The target is a protein adenylyltransferase, or possibly a single domain of one. The site is a loop and the helix that follows it, flanked by residues from neighbouring helices and strands.

Target sequence: MSVQIDIPKEKISEFCKKHGINKLMLFGSVLRSDFSEESDVDILVEFDSESIPTYFELSAMQDELSSILGRKVDLRTPNELSHYFRERVMTEAVVQYHAG

The starting binder is a 125-residue nanobody: EVQLVESGGGVVQPGGSLRLSCAASGFTFSKNYMYWYRQAAGIERELIASISGGGATVYVDSVKGRFTISRDNSENTMYLQMNSLRAEDTGLYYCAKLKPGAIVGDTEDDDNYYWGQGTLVTVSS

Predicted complex (target, then binder):
């Protein structure tokens, strides 16, 4: 029920602003006590409606976030979540950055 | 109406440089991701570089370190500085933006973009 890693807030804010991200959230095992050194960090992002990237940019963002956090990041958008998981993920996700 | 007008193409020797421009109008330029694509004869258009409204850039490996995408939001213009040009860089260069209402999954379909008419770059000795 709590974030298991330290989030570098300034670097995350700079990242979100330059990429047009409105909201950046953590979900999955990073929110649970069974999170380990081998666990990926699951990140969910929502973009400004006028700032929509391609999957090419998402892949680059995933690598950049992995560098910022020093861990492998699995970056998702809400539309990439399966129908069966989306509601649960959106309910449990923990906001780390919100524009405005 | 959305308009994208490329310029700056030309003929250059290998190792040379060119700077392309894309003048944009009809939308909020400063908020939109902008793209450079290129198309060699007989090949599908390929993305080569992108830039976010906030200036974040992405490049394909074949152009990294040689090409620089940039934008001037006060002039509604995107640029592509091309250095160390090679014969394989020859092609028609397009600027592009996504149509309104697109989501990330829509970015794989050319019909979801507005396109310029392209500017020709020829690298030959």
């Amino acid at each position: 029920m709590s974030v298991q890693i330290d989030i570098p807030k300034e670097k995350i804010s700079e990242f979100c602003k330059k990429h047009g991200i409105n909201k950046l959230m953590l979900f999955g095992s990073v929110l649970r006590s069974d999170f380990s050194e081998e666990s990926d960090v699951d990140i969910l992002v929502e973009f400004d409606s006028e700032s929509i990237p391609t999957y090419f940019e998402l892949s680059a963002m995933q690598d950049e976030l992995s560098s910022i956090l020093g861990r492998k990041v699995d970056l998702r958008t809400p539309n990439e979540l399966s129908h069966y998981f989306r509601e649960r993920v959106m309910t449990e996700a923990v906001v780390q950055y919100h524009a405005g | 109406e959305v308009q994208l007008v490329e310029s700056g193409g030309g003929v250059v020797q290998p190792g040379g440089s060119l700077r392309l421009s894309c003048a944009a109008s009809g939308f909020t330029f400063s908020k939109n991701y902008m793209y450079w694509y290129r198309q060699a004869a007989g090949i599908e258009r390929e993305l080569i570089a992108s830039i976010s409204g906030g200036g974040a850039t992405v490049y394909v490996d074949s152009v990294k370190g040689r090409f620089t995408i940039s934008r001037d939001n006060s002039e509604n213009t995107m640029y592509l500085q091309m250095n160390s040009l090679r014969a394989e860089d020859t092609g028609l260069y397009y600027c592009a933006k996504l149509k309104p209402g697109a989501i990330v999954g829509d970015t794989e379909d050319d019909d979801n973009y507005y396109w310029g008419q392209g500017t020709l770059v020829t690298v030959s000795s």

Every structure and outcome here is a computed prediction, untested by experiment. Residues are numbered sequentially along each chain, not by an antibody scheme.

At the start, the binder's CDR1 loop lays Tyr33 across the target's Ser51, Ile52 and Pro53, and pairs Lys31 with target Glu50. CDR2 meets the target's Lys18, Phe56 and Glu57, while CDR3 reaches its Tyr55, Leu58 and Asn79. Each design modifies the current lead, meaning the best binder so far, and all changes are to the binder.

The first design is S52L+A56Y, in CDR2. Ser52 hydrogen-bonds to the backbone of target Lys18, and Ala56 rests against the same residue. The prediction is a large regression from the starting binder. No reliable binding pose emerges. Leucine cannot make serine's side-chain hydrogen bond, and tyrosine may be too bulky here, so either could be responsible.

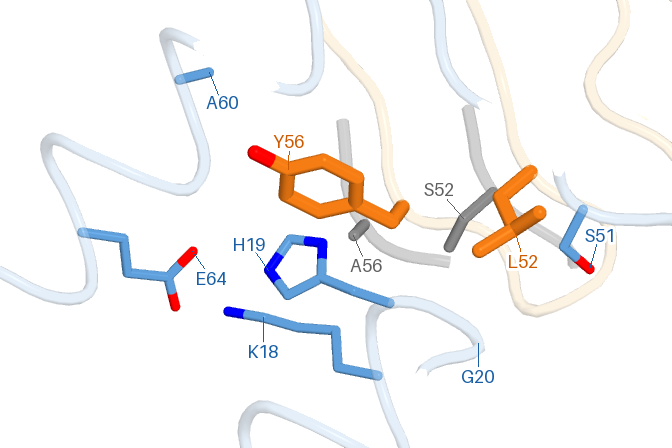
S52L+A56Y near target Lys18, His19 and Glu64, with old side chains in gray, new ones in orange and target residues in blue. These views use one predicted model apiece and draw its polar contacts as dashes; the text goes by what most predictions agree on, which may be fewer bonds.

Next comes V58F+V104P. In CDR2, Val58 touches the target's Phe56, Glu57 and Ala60; in CDR3, Val104 touches its Pro53, Tyr55 and Leu58. The pair is expected to strengthen binding greatly, and it becomes the current lead. Phe58 contacts only target Phe56, while Pro104 settles against target Phe47, Ile52 and Pro53. Binder Ala102 also reaches Ile52. Proline may stiffen CDR3 in a shape that suits this hydrophobic patch, though the credit cannot be divided between the changes.

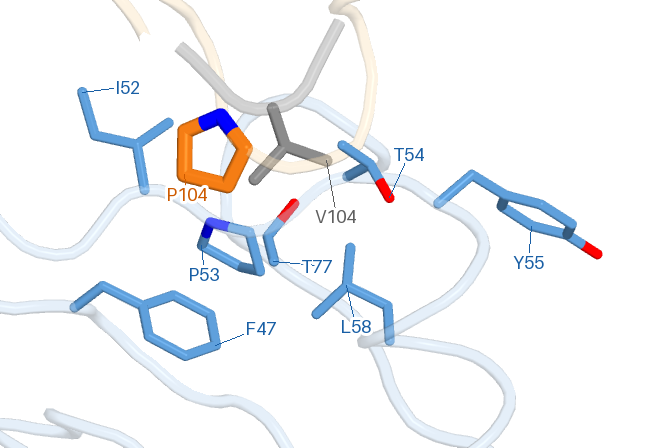
V104P among target Phe47, Ile52, Pro53, Tyr55 and Leu58.

I103M alters the CDR3 isoleucine that leans on target Asn79. This variant is modelled to bind much worse. Methionine still reaches Asn79, but neighbouring Pro104 trades target Phe47 for Tyr55 and Leu58, and binder Ala102 loses target Ile52. The branched isoleucine may hold the loop in position better than a flexible methionine does.

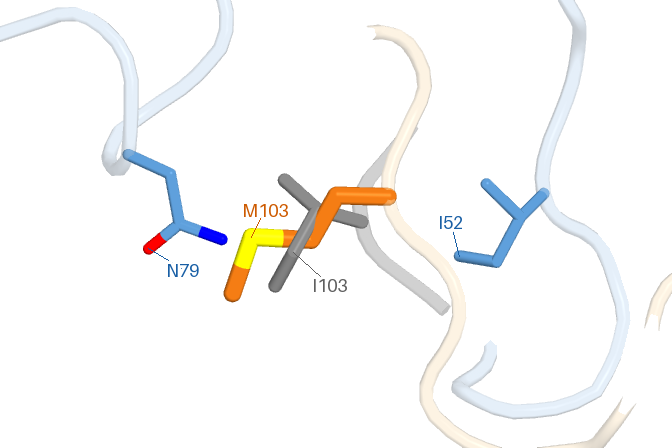
I103M beside target Ile52 and Asn79.

F58V+I103D replaces the phenylalanine touching target Phe56 and the isoleucine touching target Asn79. The pair is predicted to leave the binder holding less tightly. Val58 contacts target Phe56 and Glu57, and Asp103 hydrogen-bonds to Asn79, but binder Pro104 loses target Ile52. The new bond may not repay the lost packing, although either change could carry the cost.

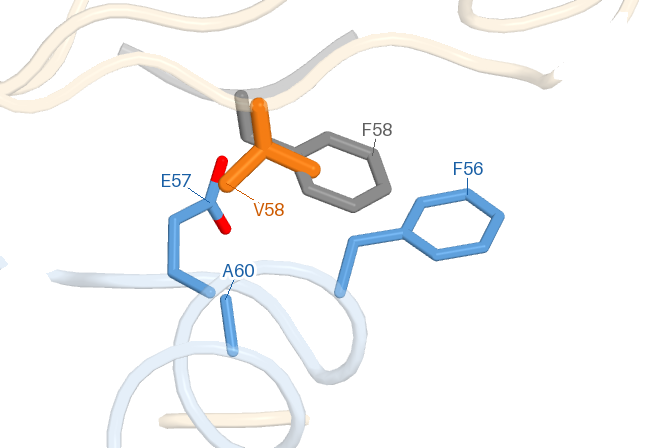
F58V beside target Phe56, Glu57 and Ala60.

Y33T changes the CDR1 tyrosine that hydrogen-bonds to the backbone of target His19 and lies against that residue, Ser51, Ile52, Pro53 and Glu57. The computed result is a large step back from the current lead. The binder can no longer be placed with confidence. Threonine keeps a hydroxyl, but is probably too short to bridge these separate stretches of the target.

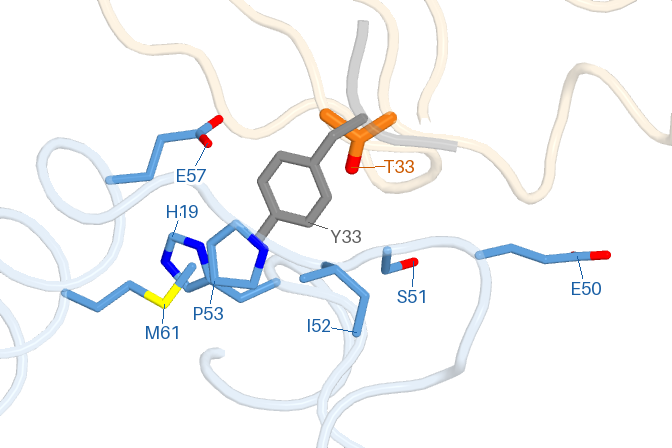
Y33T among target His19, Ser51, Ile52, Pro53 and Glu57.

F58H+P104V exchanges the ring that meets target Phe56 and the proline that meets target Phe47, Ile52 and Pro53. The expectation is much weaker binding. His58 touches the target's Phe56, Glu57 and Ala60, and Val104 its Pro53 and Tyr55. A backbone hydrogen bond between binder Gly105 and target Pro53 disappears. That fits a role for proline in shaping CDR3, but the more polar histidine may contribute too.

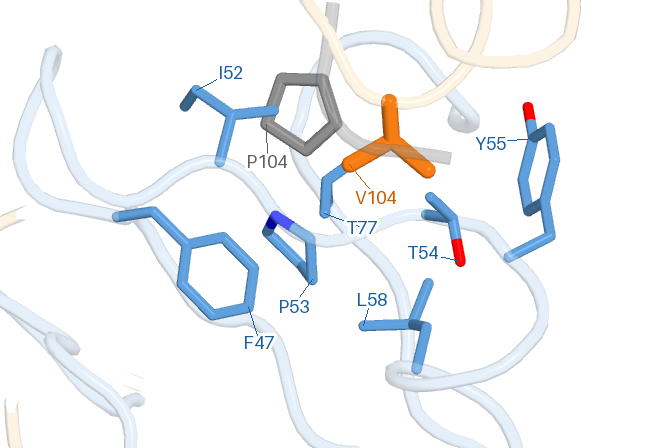
P104V near target Phe47, Ile52, Pro53 and Tyr55.

A56K puts a long, positive side chain where CDR2's alanine meets target Lys18. In the prediction, this variant binds far worse. It has no dependable pose from which to read contacts. Crowding and repulsion between the two lysines are both plausible causes.

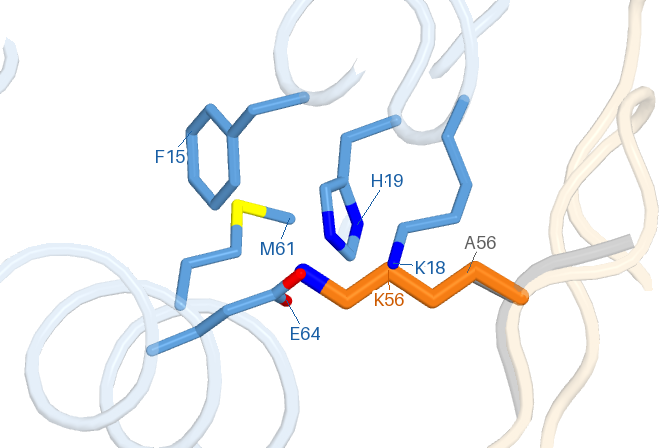
A56K laid onto the earlier design's pose, near target Phe15, Lys18, His19 and Glu64.

N32Q+L98A lengthens one side chain and shortens another. Asn32, in CDR1, rests on target Glu50, and Leu98, in CDR3, on target Ile52. Together the changes are expected to leave the binder less tightly bound. Gln32 adds hydrogen bonds to both the side chain and the backbone of Glu50, and Ala98 still touches Ile52, so the contacts alone do not explain the loss. Alanine may bury less hydrophobic surface than leucine, but neither change is seen on its own.

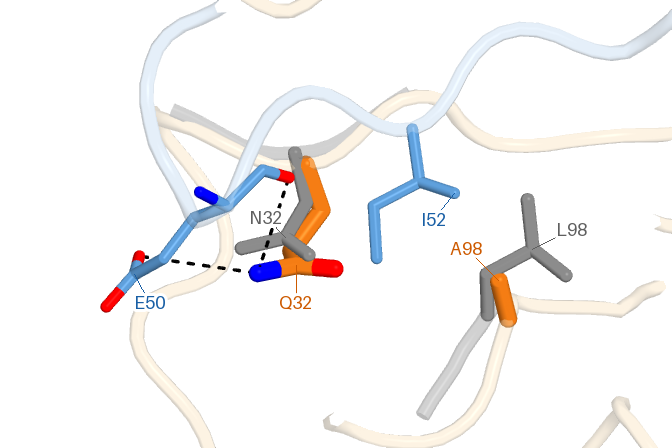
N32Q+L98A beside target Glu50 and Ile52.

A56V+I103L makes two conservative swaps, at the alanine against target Lys18 and the isoleucine against target Asn79. The modelled outcome is a large regression from the current lead. No convincing complex forms. Even valine may be too large at position 56, or moving the branch point at 103 may disturb CDR3.

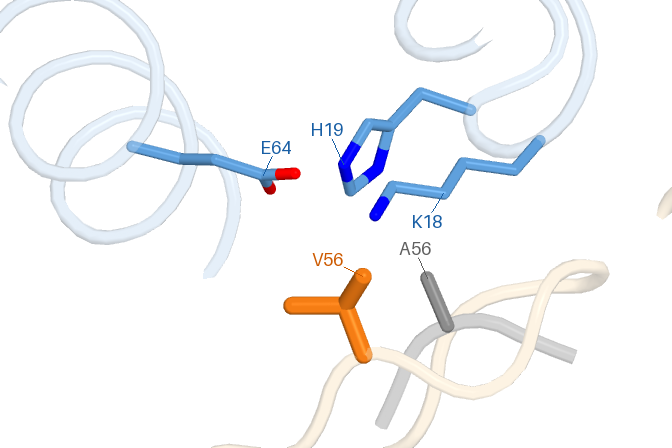
A56V beside target Lys18, His19 and Glu64.

S50R+P104K introduces two positive charges. Ser50, in CDR2, hydrogen-bonds to target Glu57, and Pro104 sits on target Phe47, Ile52 and Pro53. The pair is predicted to weaken binding greatly, and the binder's position becomes uncertain. Arginine could in principle pair with the glutamate, but it may not fit in a space that suits serine. Lysine, meanwhile, removes proline's rigidity and brings a charge to a nonpolar patch. Either might be enough.

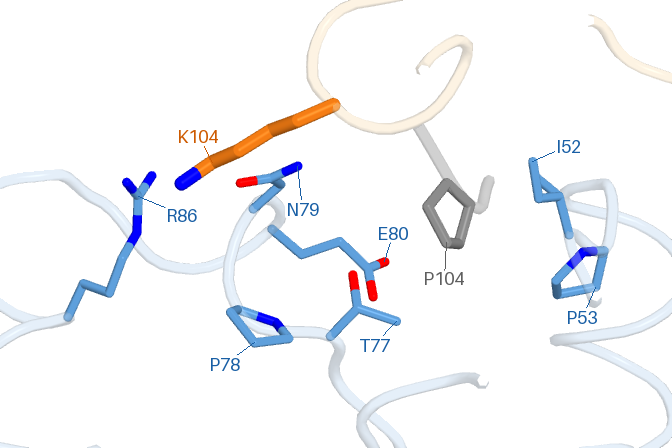
P104K laid onto the earlier design's pose, near target Ile52, Pro53, Thr77, Asn79 and Glu80.

L98I swaps the CDR3 leucine that touches target Ile52 for its isomer. This variant is computed to bind better, and it becomes the current lead. Ile98 touches the same target residue, so no new partner accounts for the gain. Isoleucine keeps the hydrophobic bulk that alanine lacked and branches closer to the backbone, which may give a snugger fit or steady the base of the loop.

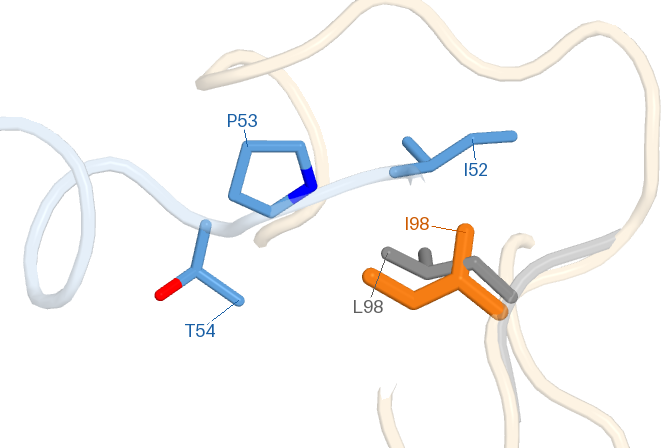
L98I beside target Ile52, Pro53 and Thr54.

A56S+P104A adds a hydroxyl to the alanine against target Lys18 and removes the proline ring that lies on target Phe47, Ile52 and Pro53. The prediction leaves the binder holding far less tightly. There is no trustworthy pose to inspect. Both new side chains are small, so the cause may be a looser CDR3 or an unwelcome polar group at binder position 56. Every design that replaces Ala56 has lost its pose, though only A56K does so as a single change.

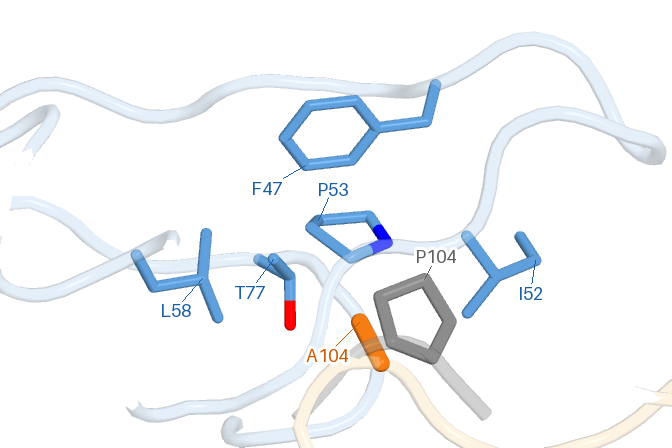
P104A among target Phe47, Ile52, Pro53, Leu58 and Thr77.

G105E gives a side chain to the CDR3 glycine whose backbone hydrogen-bonds to that of target Pro53. The computed outcome is a step back from the current lead. Glu105 lies against target Tyr55 and hydrogen-bonds to it, but the bond to Pro53 is gone. The binder's Tyr35, Ile98 and Ala102 all lose contacts with target Ile52. The loop seems to shift to accommodate the glutamate, giving up more than it gains.

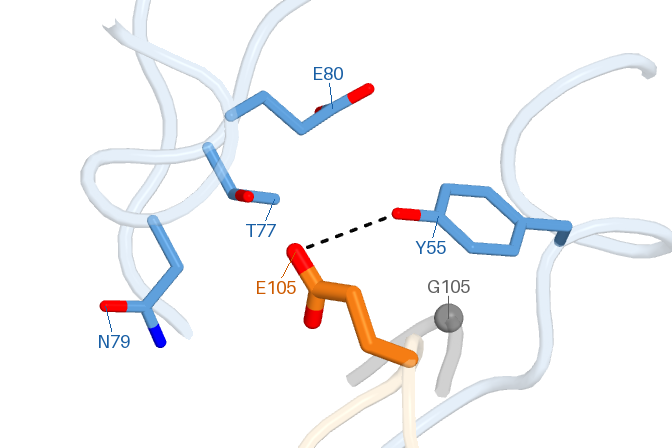
G105E near target Tyr55, Thr77, Asn79 and Glu80, with the old binder laid onto the new pose.

F58V+G105F takes a phenylalanine out of CDR2, where it touches target Phe56, and puts one in CDR3, in place of the glycine bonded to target Pro53. The pair is expected to strengthen binding, and both changes pass into the current lead. Phe105 keeps the backbone bond and nestles among the target's Phe47, Pro53, Leu58, Met61, Leu75 and Thr77. Binder Val58 touches target Phe56 and Glu57, while binder Ile103 lets go of target Asn79. Filling a largely hydrophobic pocket with an aromatic ring is the likeliest source of the gain, although this design alone cannot separate the two changes.

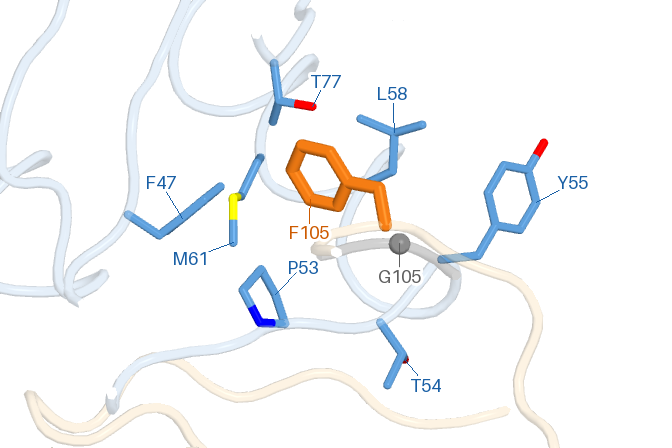
G105F among target Phe47, Pro53, Tyr55, Leu58, Met61 and Thr77.

F105E changes only that ring, which sits among target Phe47, Leu58, Met61 and their neighbours. The variant is modelled to bind much worse. As before, Glu105 touches and hydrogen-bonds to target Tyr55, and both the pocket contacts and the backbone bond to target Pro53 vanish. Burying a charge among nonpolar residues is costly, which probably keeps glutamate out. Since binder Val58 stays in place, this supports a large role for Phe105 itself.

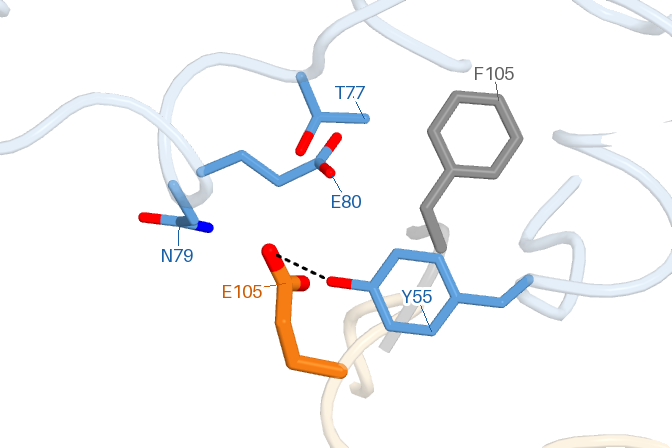
F105E near target Tyr55, Thr77, Asn79 and Glu80, with the old binder laid onto the new pose.

Y59V+Y113A replaces two tyrosines at the rim of the interface. Tyr59, in CDR2, just grazes target Phe56, and Tyr113, in CDR3, only brushes target Thr54. The pair is predicted to leave the binder much less tightly bound. Neither new residue keeps a consistent contact with the target, and CDR1 rearranges: binder Lys31 loses its salt bridge to target Asp48, and binder Thr28 its hydrogen bond to target Glu50, although binder Asn32 gains one there. One or both tyrosines may support the nanobody's own loops, which would make the effect indirect.

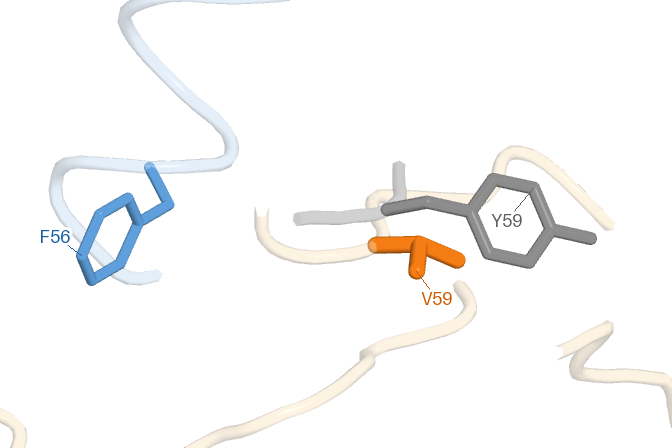
Y59V beside target Phe56.

The best design overall is the one produced by F58V+G105F. With position 58 back to its original valine, it differs from the start by L98I+V104P+G105F, all in CDR3. It is predicted to bind far better than the starting nanobody, and its interface is modelled with confidence.

Final sequence: EVQLVESGGGVVQPGGSLRLSCAASGFTFSKNYMYWYRQAAGIERELIASISGGGATVYVDSVKGRFTISRDNSENTMYLQMNSLRAEDTGLYYCAKIKPGAIPFDTEDDDNYYWGQGTLVTVSS

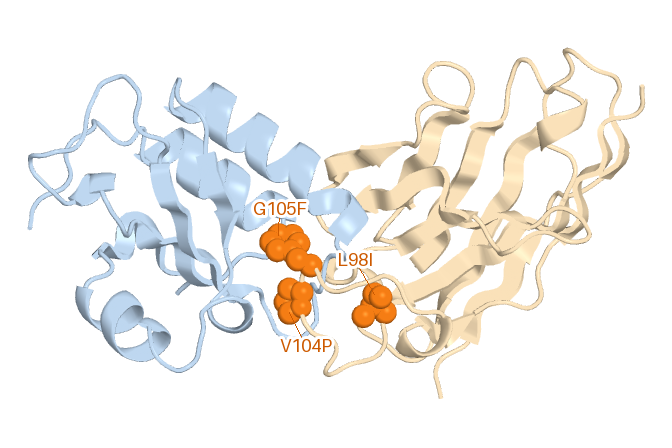
The whole final complex, with the target in pale blue, the binder in pale orange and the side chains that differ from the start as orange spheres.

The predictions favor a binder whose CDR3 covers the target's hydrophobic surface around Phe47, Ile52 and Pro53. That means phenylalanine at 105, reaching toward target Leu58, Met61 and Leu75 while its backbone bonds to Pro53, together with proline at 104 and isoleucine at 98. Isoleucine is also the best-supported choice at 103. In CDR1, the large ring of Tyr33 spans target His19 and the loop around Ile52, and the positive Lys31 pairs with target Asp48 and Glu50. CDR2 does best with small residues: Ser50 bonding to target Glu57, and Ser52 and Ala56 against target Lys18. Binder position 58 appears more tolerant, with either valine or phenylalanine resting on target Phe56.

The predictions argue against shrinking Tyr33, enlarging Ala56, replacing Pro104 or putting glutamate at 105, and against removing Tyr59 and Tyr113 together. They also give little reason to trade hydrophobic packing for an extra side-chain hydrogen bond, since the designs that gain one through Gln32, Asp103 or Glu105 are all expected to bind less well.